The target is a type II toxin-antitoxin system RelE/ParE family toxin from Bacillales.

Target sequence: MYDIKFASKRVEKEMKSFSKDEIKMIEEAMNILSKNPRPANLDFGSVNRCTDVKRIKAKRLRVFYMIDDKNAVVQIGKIENRDSHCYGKDPRTWFQSRVC

Starting nanobody, numbered sequentially along the chain: QVQLQESGGGLVQAGGSLRLSCAASEHTYVIFVMGWFRQAPGKEREFVAAIRWYDGSTYYADSVKGRFTISRDNAKRTQYLQMSSLKPEDTAVYYCAASKSYSLRPKPSYYDYWGQGTQVTVSS

Structure prediction before any mutation:
């Protein structure tokens, strides 16, 4: 099983912006990721031009994360609405570790 | 940021019951697991019970299964430990704990926030 953690205090604070229904969607996705960090049924893939960062669909939300298989940890770096055309622009700022 | 406040500890006779409460601050939407640990004098802090906040899944130490029940009230941002059939061996300081990690772990190192502790004493 994988531990699921937030990658930063910024994304922790951003959790305030989600409704109770959206937080439930995020928790359901976290439960799936804890058992399988690469869930094909959630449209699993890598971020374009930053393949260290992974993405899935959690209902109307998109979850961006990194997988540390050695330590069995998933770090969630960003969560945003799938219907928005304004994605987080630079995944390198979502994580404390060097990425991309 | 997250502050945990226990209540409900005290003195109770063996075979009796006691209910512990732990209220969490308004920042609970980053907490996915809450639980209880206990520590008797001269012993290591040991896991008692945990609950996943949003789906309500529970996990218990073998020593308390069938006697203790953990629950939560989302509206009050409070978790509860109902203790029944209490034994002198249950005497300890009970600590509320919370984790930003989704995975349940019975080790203290996986919990990010701790309360001050509440004394439970079970007399013969």
């Amino acid at each position: 099983m994988y531990d699921i953690k937030f990658a930063s205090k910024r994304v922790e604070k951003e959790m305030k912006s989600f409704s109770k229904d959206e937080i439930k969607m995020i928790e359901e996705a976290m439960n799936i990721l804890s058992k399988n960090p690469r869930p094909a049924n959630l449209d699993f893939g890598s971020v374009n031009r930053c393949t260290d960062v992974k993405r899935i669909k959690a209902k109307r939300l998109r979850v961006f994360y990194m997988i540390d298989d050695k330590n069995a940890v998933v770090q969630i770096g960003k969560i945003e609405n799938r219907d928005s055309h304004c994605y987080g622009k630079d995944p390198r700022t979502w994580f404390q570790s060097r990425v991309c | 940021q997250v502050q945990l406040q226990e209540s409900g500890g005290g003195l109770v006779q063996a075979g009796g019951s006691l209910r512990l409460s732990c209220a969490a601050s308004e920042h609970t939407y980053v907490i996915f697991v809450m639980g209880w640990f206990r520590q008797a004098p001269g012993k290591e802090r040991e896991f008692v019970a945990a609950i996943r906040w949003y789906d309500g899944s529970t996990y218990y130490a073998d020593s308390v299964k069938g006697r203790f029940t953990i629950s939560r009230d989302n509206a009050k941002r409070t978790q509860y430990l109902q203790m029944s059939s209490l034994k002198p061996e249950d005497t300890a300081v009970y600590y509320c704990a919370a984790s930003k990690s989704y995975s349940l772990r019975p080790k203290p190192s996986y919990y990010d926030y701790w309360g001050q502790g509440t004394q439970v004493t079970v007399s013969s």

All structures and changes in binding described here were computed rather than measured.

The first trial combined three nanobody mutations: Val30 to Thr in CDR1, and Ser101 to Ala and Tyr102 to Phe in CDR3. Val30 had rested against the target's Phe6, Glu12 and Met15, while Ser101 only grazed its Asp3 and Ile4. Tyr102 had a backbone hydrogen bond with target Ile4 and touched Met30, Asn31 and Ser34. Predicted affinity fell, so the starting design remained the parent sequence. The variant could not be placed reliably, and no single mutation can be blamed.

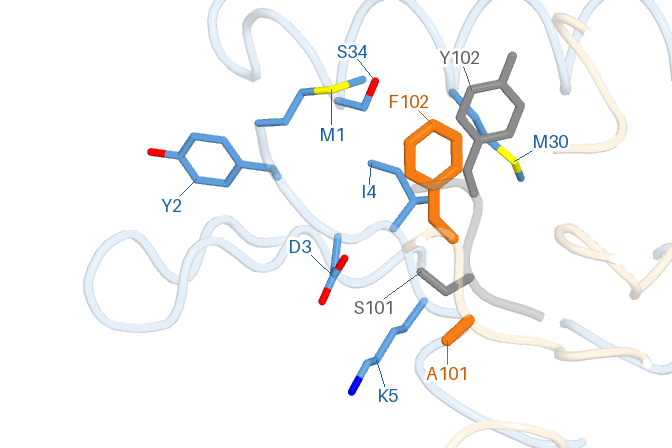
Tyr102 to Phe and Ser101 to Ala near target Asp3, Ile4 and Met30, with old side chains gray, new ones orange and target residues blue. The close-ups each come from a single predicted structure, whose polar contacts are dashed; the discussion ignores those that don't recur across predictions.

Next, Ile31 in CDR1, which had no lasting contact with the target, became Gly. This was predicted to be harmful and left the binding position uncertain. Glycine may have loosened the loop between the contact residues Val30 and Phe32.

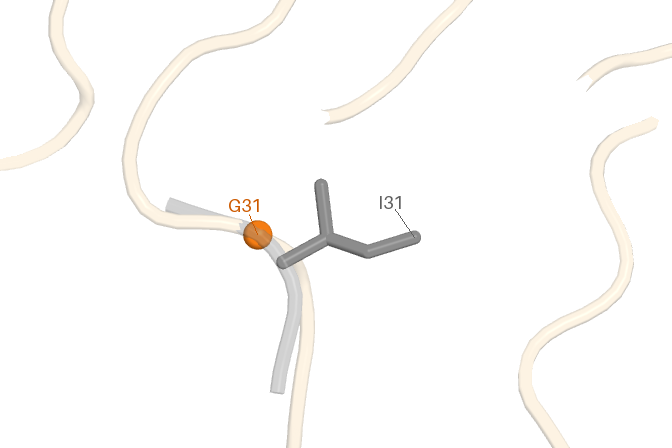
Ile31 to Gly, with no target residue close enough to draw.

The third trial tested Tyr102 to Ile, replacing the ring that lay against the target's Ile4, Met30, Asn31 and Ser34. The variant was predicted to bind more tightly and became the parent sequence. Ile102 gave up the backbone bond to Ile4 and sat against target Glu27, Met30 and Asn31. Nanobody Phe32 gained contacts with target Ile23 and Glu27, and nanobody Arg52 also reached Glu27. The smaller side chain perhaps let the loops settle closer to this helix, outweighing that lost bond and another from the nanobody's Ser103 to target Asp3.

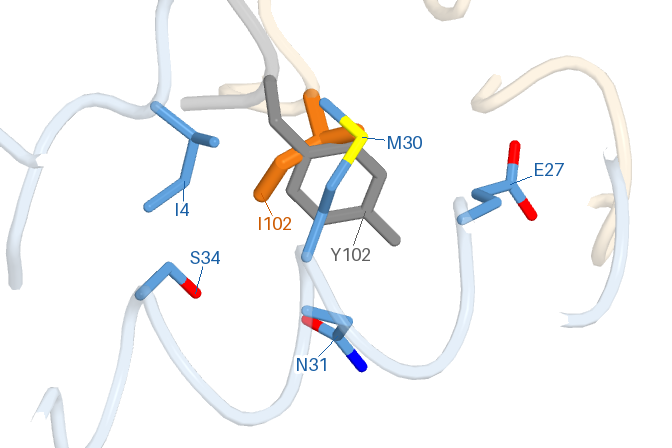
Tyr102 to Ile beside target Ile4, Glu27, Met30 and Asn31.

Lys100 in CDR3, which formed a salt bridge with the target's Glu12, was then changed to Phe. The modelled interaction got much weaker, with no dependable pose. An uncharged ring cannot replace that ion pair, which probably helped anchor the loop.

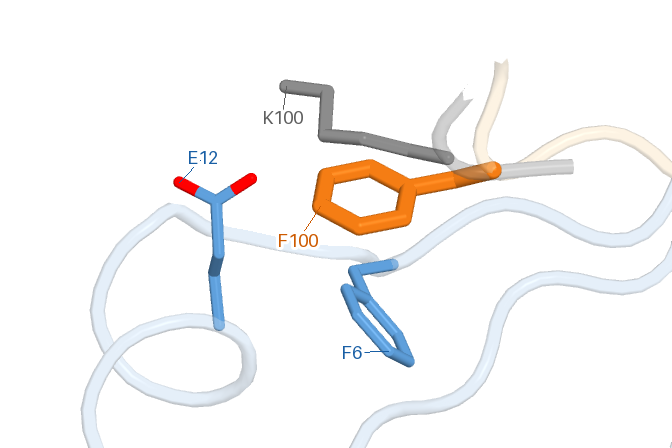
Lys100 to Phe near target Phe6 and Glu12.

In the fifth trial, Ser101 to Phe removed a serine that was now hydrogen-bonded to target Asp3. Predicted affinity dropped sharply, and the complex had no clear arrangement. In this parent sequence, the loop may have depended on that bond or lacked room for a ring.

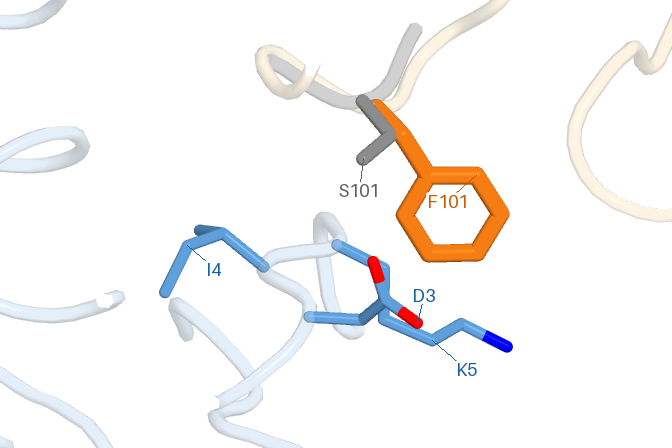
Ser101 to Phe beside target Asp3, Ile4 and Lys5.

Phe32 to Arg replaced a CDR1 ring nestled among the target's Phe6, Ile23, Glu27 and Met30. The nanobody was predicted to bind far more weakly and could not be positioned with confidence. Burying a charge in this mostly hydrophobic patch was probably costly, even with Glu27 nearby.

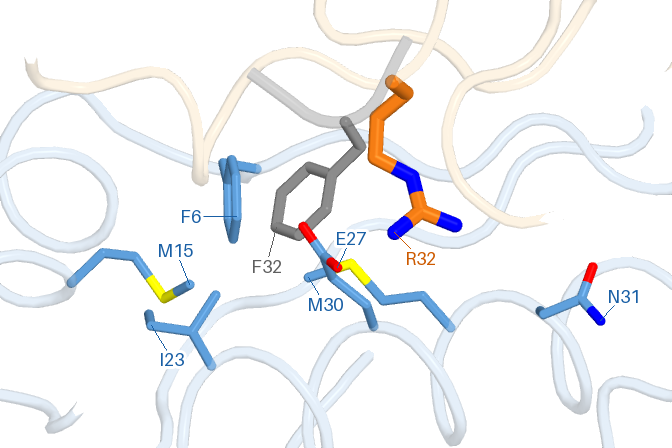
Phe32 to Arg among target Phe6, Ile23, Glu27 and Met30.

Asp112 to Thr altered a CDR3 residue that made no consistent contact with the target. Predicted affinity decreased greatly, and no reliable pose emerged. The contacts do not explain this result.

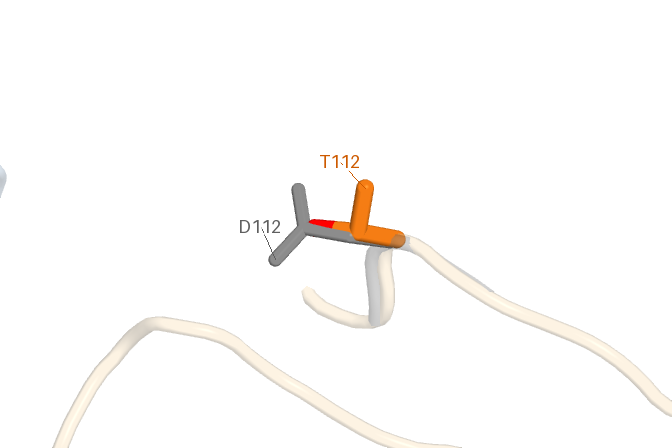
Asp112 to Thr, laid onto the parent sequence's pose, with no target residue close enough to draw.

The eighth trial, Phe32 to Tyr, added a hydroxyl to the ring touching target Phe6, Ile23, Glu27 and Met30. It was predicted to be very harmful, and the placement became uncertain. The hydroxyl may have found no hydrogen-bond partner among the hydrophobic side chains.

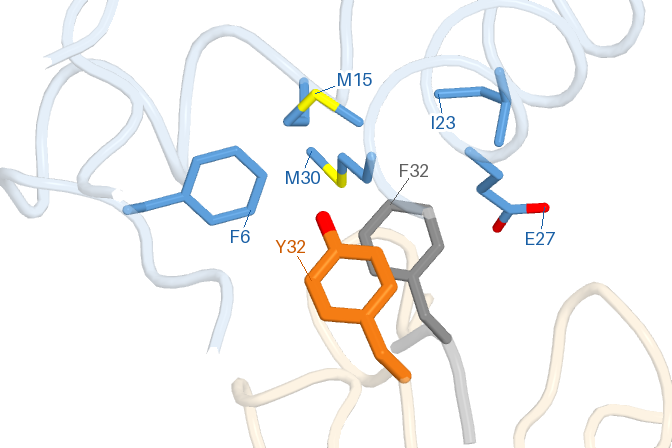
Phe32 to Tyr near target Phe6, Met15, Ile23 and Met30.

Ile102, which leaned on the target's Glu27, Met30 and Asn31, was next replaced by Phe. The modelled interaction got weaker. Phe102 made backbone bonds to target Asp3 and Ile4 and, like the original tyrosine, touched Ser34 rather than Glu27. Meanwhile nanobody Phe32 and Tyr54 lost target Ile23, and Arg52 lost Glu27. The added bonds apparently did not make up for the altered fit against the helix.

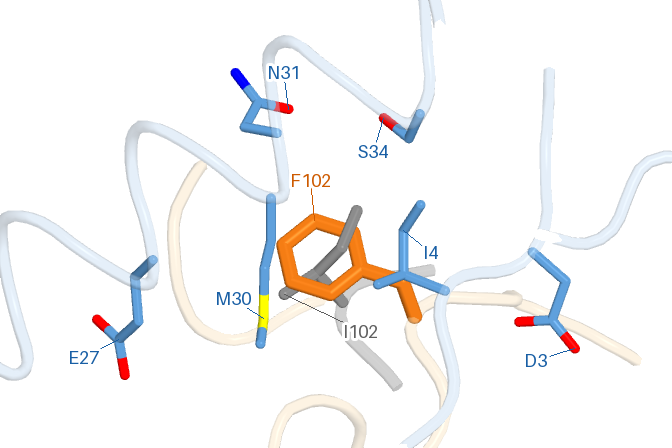
Ile102 to Phe near target Asp3, Ile4, Met30 and Ser34.

The tenth trial joined Phe32 to Asn, Ser101 to Ile and Arg105 to Val. Phe32 had occupied the hydrophobic patch, Ser101 had bonded to target Asp3, and Arg105 in CDR3 had only brushed target Met1. Predicted affinity fell steeply, without a trustworthy pose. Losing either the ring or the hydrogen bond could have mattered, but the effects cannot be separated.

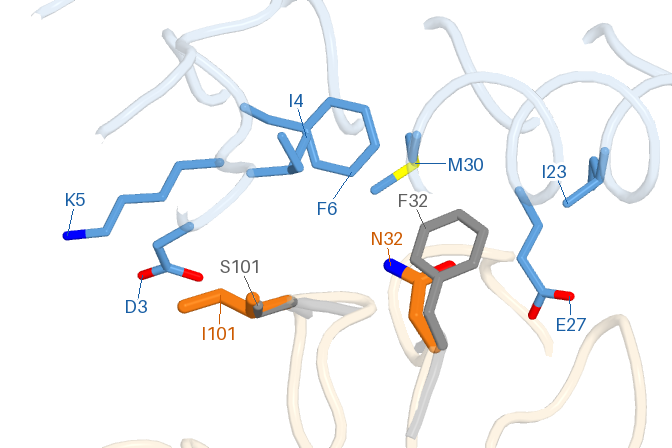
Phe32 to Asn and Ser101 to Ile, laid onto the parent sequence's pose near target Asp3, Phe6 and Met30.

Arg52 to Gly in CDR2 was then tried with Ser101 to Ala and Tyr110 to Ser in CDR3. Arg52 had touched target Glu27 and Ser101 had bonded to Asp3, while Tyr110 had no stable contact. This variant was predicted to bind more weakly. The pose shifted, Gly52 and Ser110 stayed clear of the target, and Ala101 merely skimmed its Ile4. Nanobody Tyr54 also lost contact with target Lys24 and a hydrogen bond to Glu27, so the cost was probably spread across the interface.

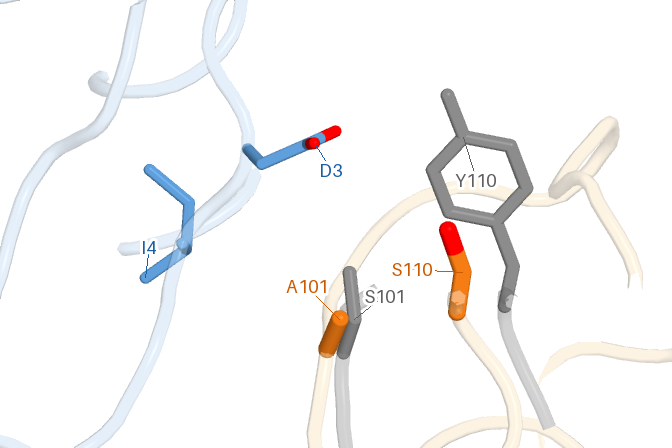
Ser101 to Ala and Tyr110 to Ser, with target Asp3 and Ile4.

The twelfth trial made three CDR3 mutations: Ile102 to Trp, Ser103 to Gly and Asp112 to Thr. Of the old residues, only Ile102 had held steady contacts, with target Glu27, Met30 and Asn31. Predicted affinity rose greatly, and all three were carried into the new parent sequence. Trp102 kept those contacts, added target Ile4, and made backbone bonds to Asp3 and Ile4. Gly103 made a backbone bond to Asp3 too, and nanobody Tyr54 gained target Glu28 and Asn31. The large indole plausibly bridged strand and helix, although no mutation can take sole credit. Thr112, predicted to be very harmful alone, still made no steady contact.

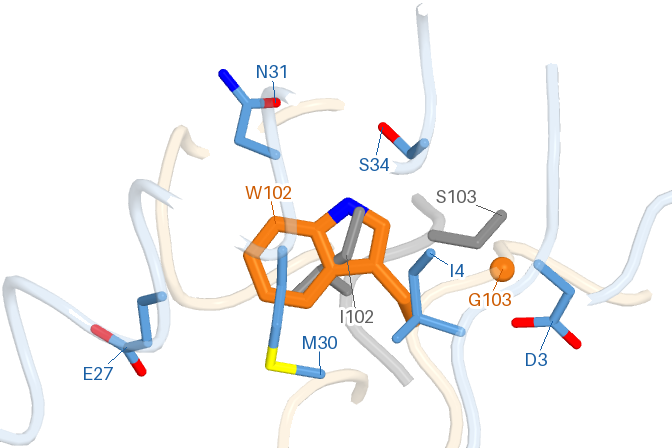
Ile102 to Trp and Ser103 to Gly beside target Asp3, Ile4, Glu27 and Met30.

Ser101 to Phe was then tested in this background, where the serine only lightly touched target Asp3, Ile4 and Lys5. Predicted affinity increased, and the mutation was kept. Phe101 lay against Asp3 and Lys5, and nanobody Arg105 gained contact with Asp3. Unlike in the fifth trial, the serine had no hydrogen bond to lose, which may be why covering the strand with a ring now paid off.

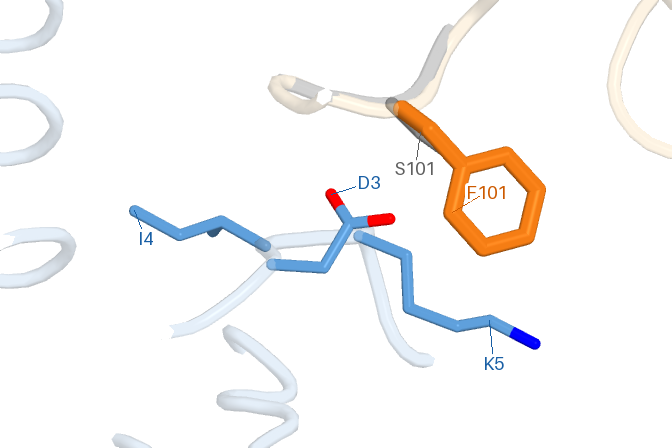
Ser101 to Phe along target Asp3, Ile4 and Lys5.

The next trial combined Thr28 to Ser in CDR1 with Phe101 to Ser and Leu104 to Pro in CDR3. Phe101 had covered target Asp3 and Lys5, while the other two had no regular contacts. The modelled interaction got far weaker. Ser101 scarcely reached the strand, and Ser28 and Pro104 stayed off the target. The loss exceeded the earlier gain from Phe101, suggesting a further cost, perhaps from proline constraining the loop.

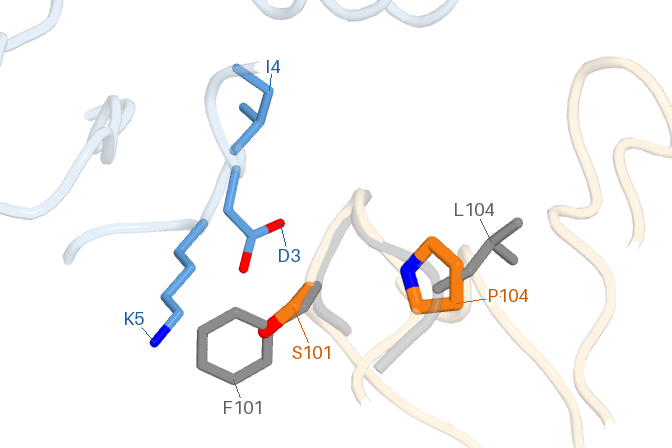
Phe101 to Ser and Leu104 to Pro near target Asp3, Ile4 and Lys5.

Val30 to Leu, Asp55 to Tyr and Arg105 to Gly came next. Val30 had sat against target Phe6, Glu12 and Met15, Asp55 in CDR2 had just brushed Asn31, and Arg105 had formed a salt bridge with Asp3. Together they were predicted to be very harmful. The nanobody adopted a different pose, with Leu30 at target Ile4, Phe6 and Met30, Tyr55 at Lys20, and Gly105 out of contact. Extra bulk at position 30 or the missing salt bridge may have undermined the earlier arrangement.

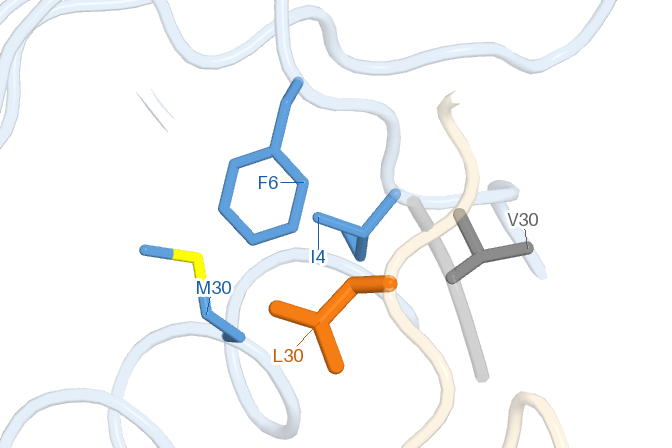
Val30 to Leu near target Ile4, Phe6 and Met30, with the old nanobody laid onto the new pose.

Phe32 to Trp enlarged the ring that now touched the target's Phe6 and Met30. Predicted affinity was essentially unchanged, and the parent sequence was retained. Trp32 also reached target Met15 and Glu27, so the patch seemed to accept a larger, mostly hydrophobic ring without rewarding it.

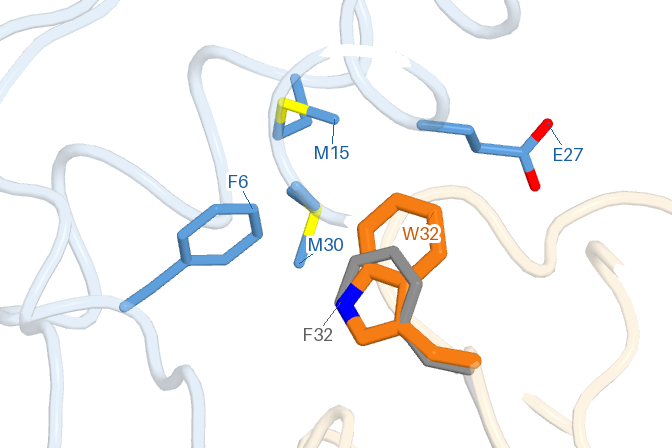
Phe32 to Trp among target Phe6, Met15, Glu27 and Met30.

The best design came from the thirteenth trial and carried Ser101 to Phe, Tyr102 to Trp, Ser103 to Gly and Asp112 to Thr. It was predicted to bind far more tightly than the starting nanobody, with a confidently modelled interface.

Final sequence: QVQLQESGGGLVQAGGSLRLSCAASEHTYVIFVMGWFRQAPGKEREFVAAIRWYDGSTYYADSVKGRFTISRDNAKRTQYLQMSSLKPEDTAVYYCAASKFWGLRPKPSYYTYWGQGTQVTVSS

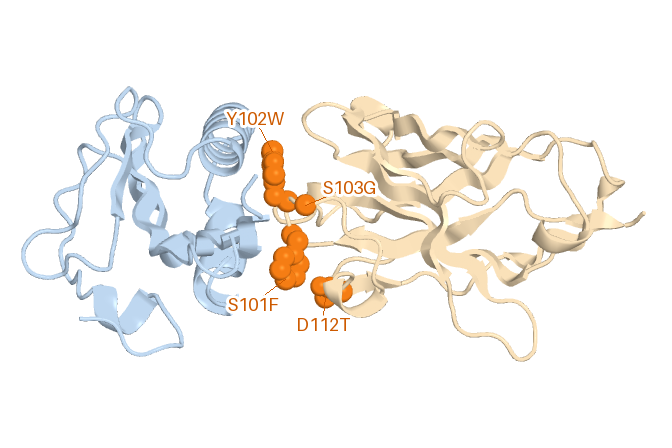
The final complex, with the target pale blue, the nanobody pale orange and side chains that differ from the start as orange spheres.

Against this target, the predictions favor a CDR3 that hydrogen-bonds to the strand at Asp3 and Ile4 while reaching the helix around Met30. In the nanobody, that meant Trp102 with Gly103, and Phe101 once those were in place, flanked by positive charges: Lys100 for target Glu12 and Arg105 for target Asp3. They also favor a hydrophobic ring, Phe or Trp, at nanobody position 32 against target Phe6 and Met30. Nanobody Tyr29 and Val30 covered the helix around target Met15, and Tyr54 the one around Glu27, though none was tested alone.

The predictions argue against Arg or Tyr at nanobody position 32, losing the charge at 100, and glycine at 31. They also warn against judging a mutation apart from its background, since Phe101 and Thr112 were each predicted to be very harmful in one parent sequence yet both belonged to the best design.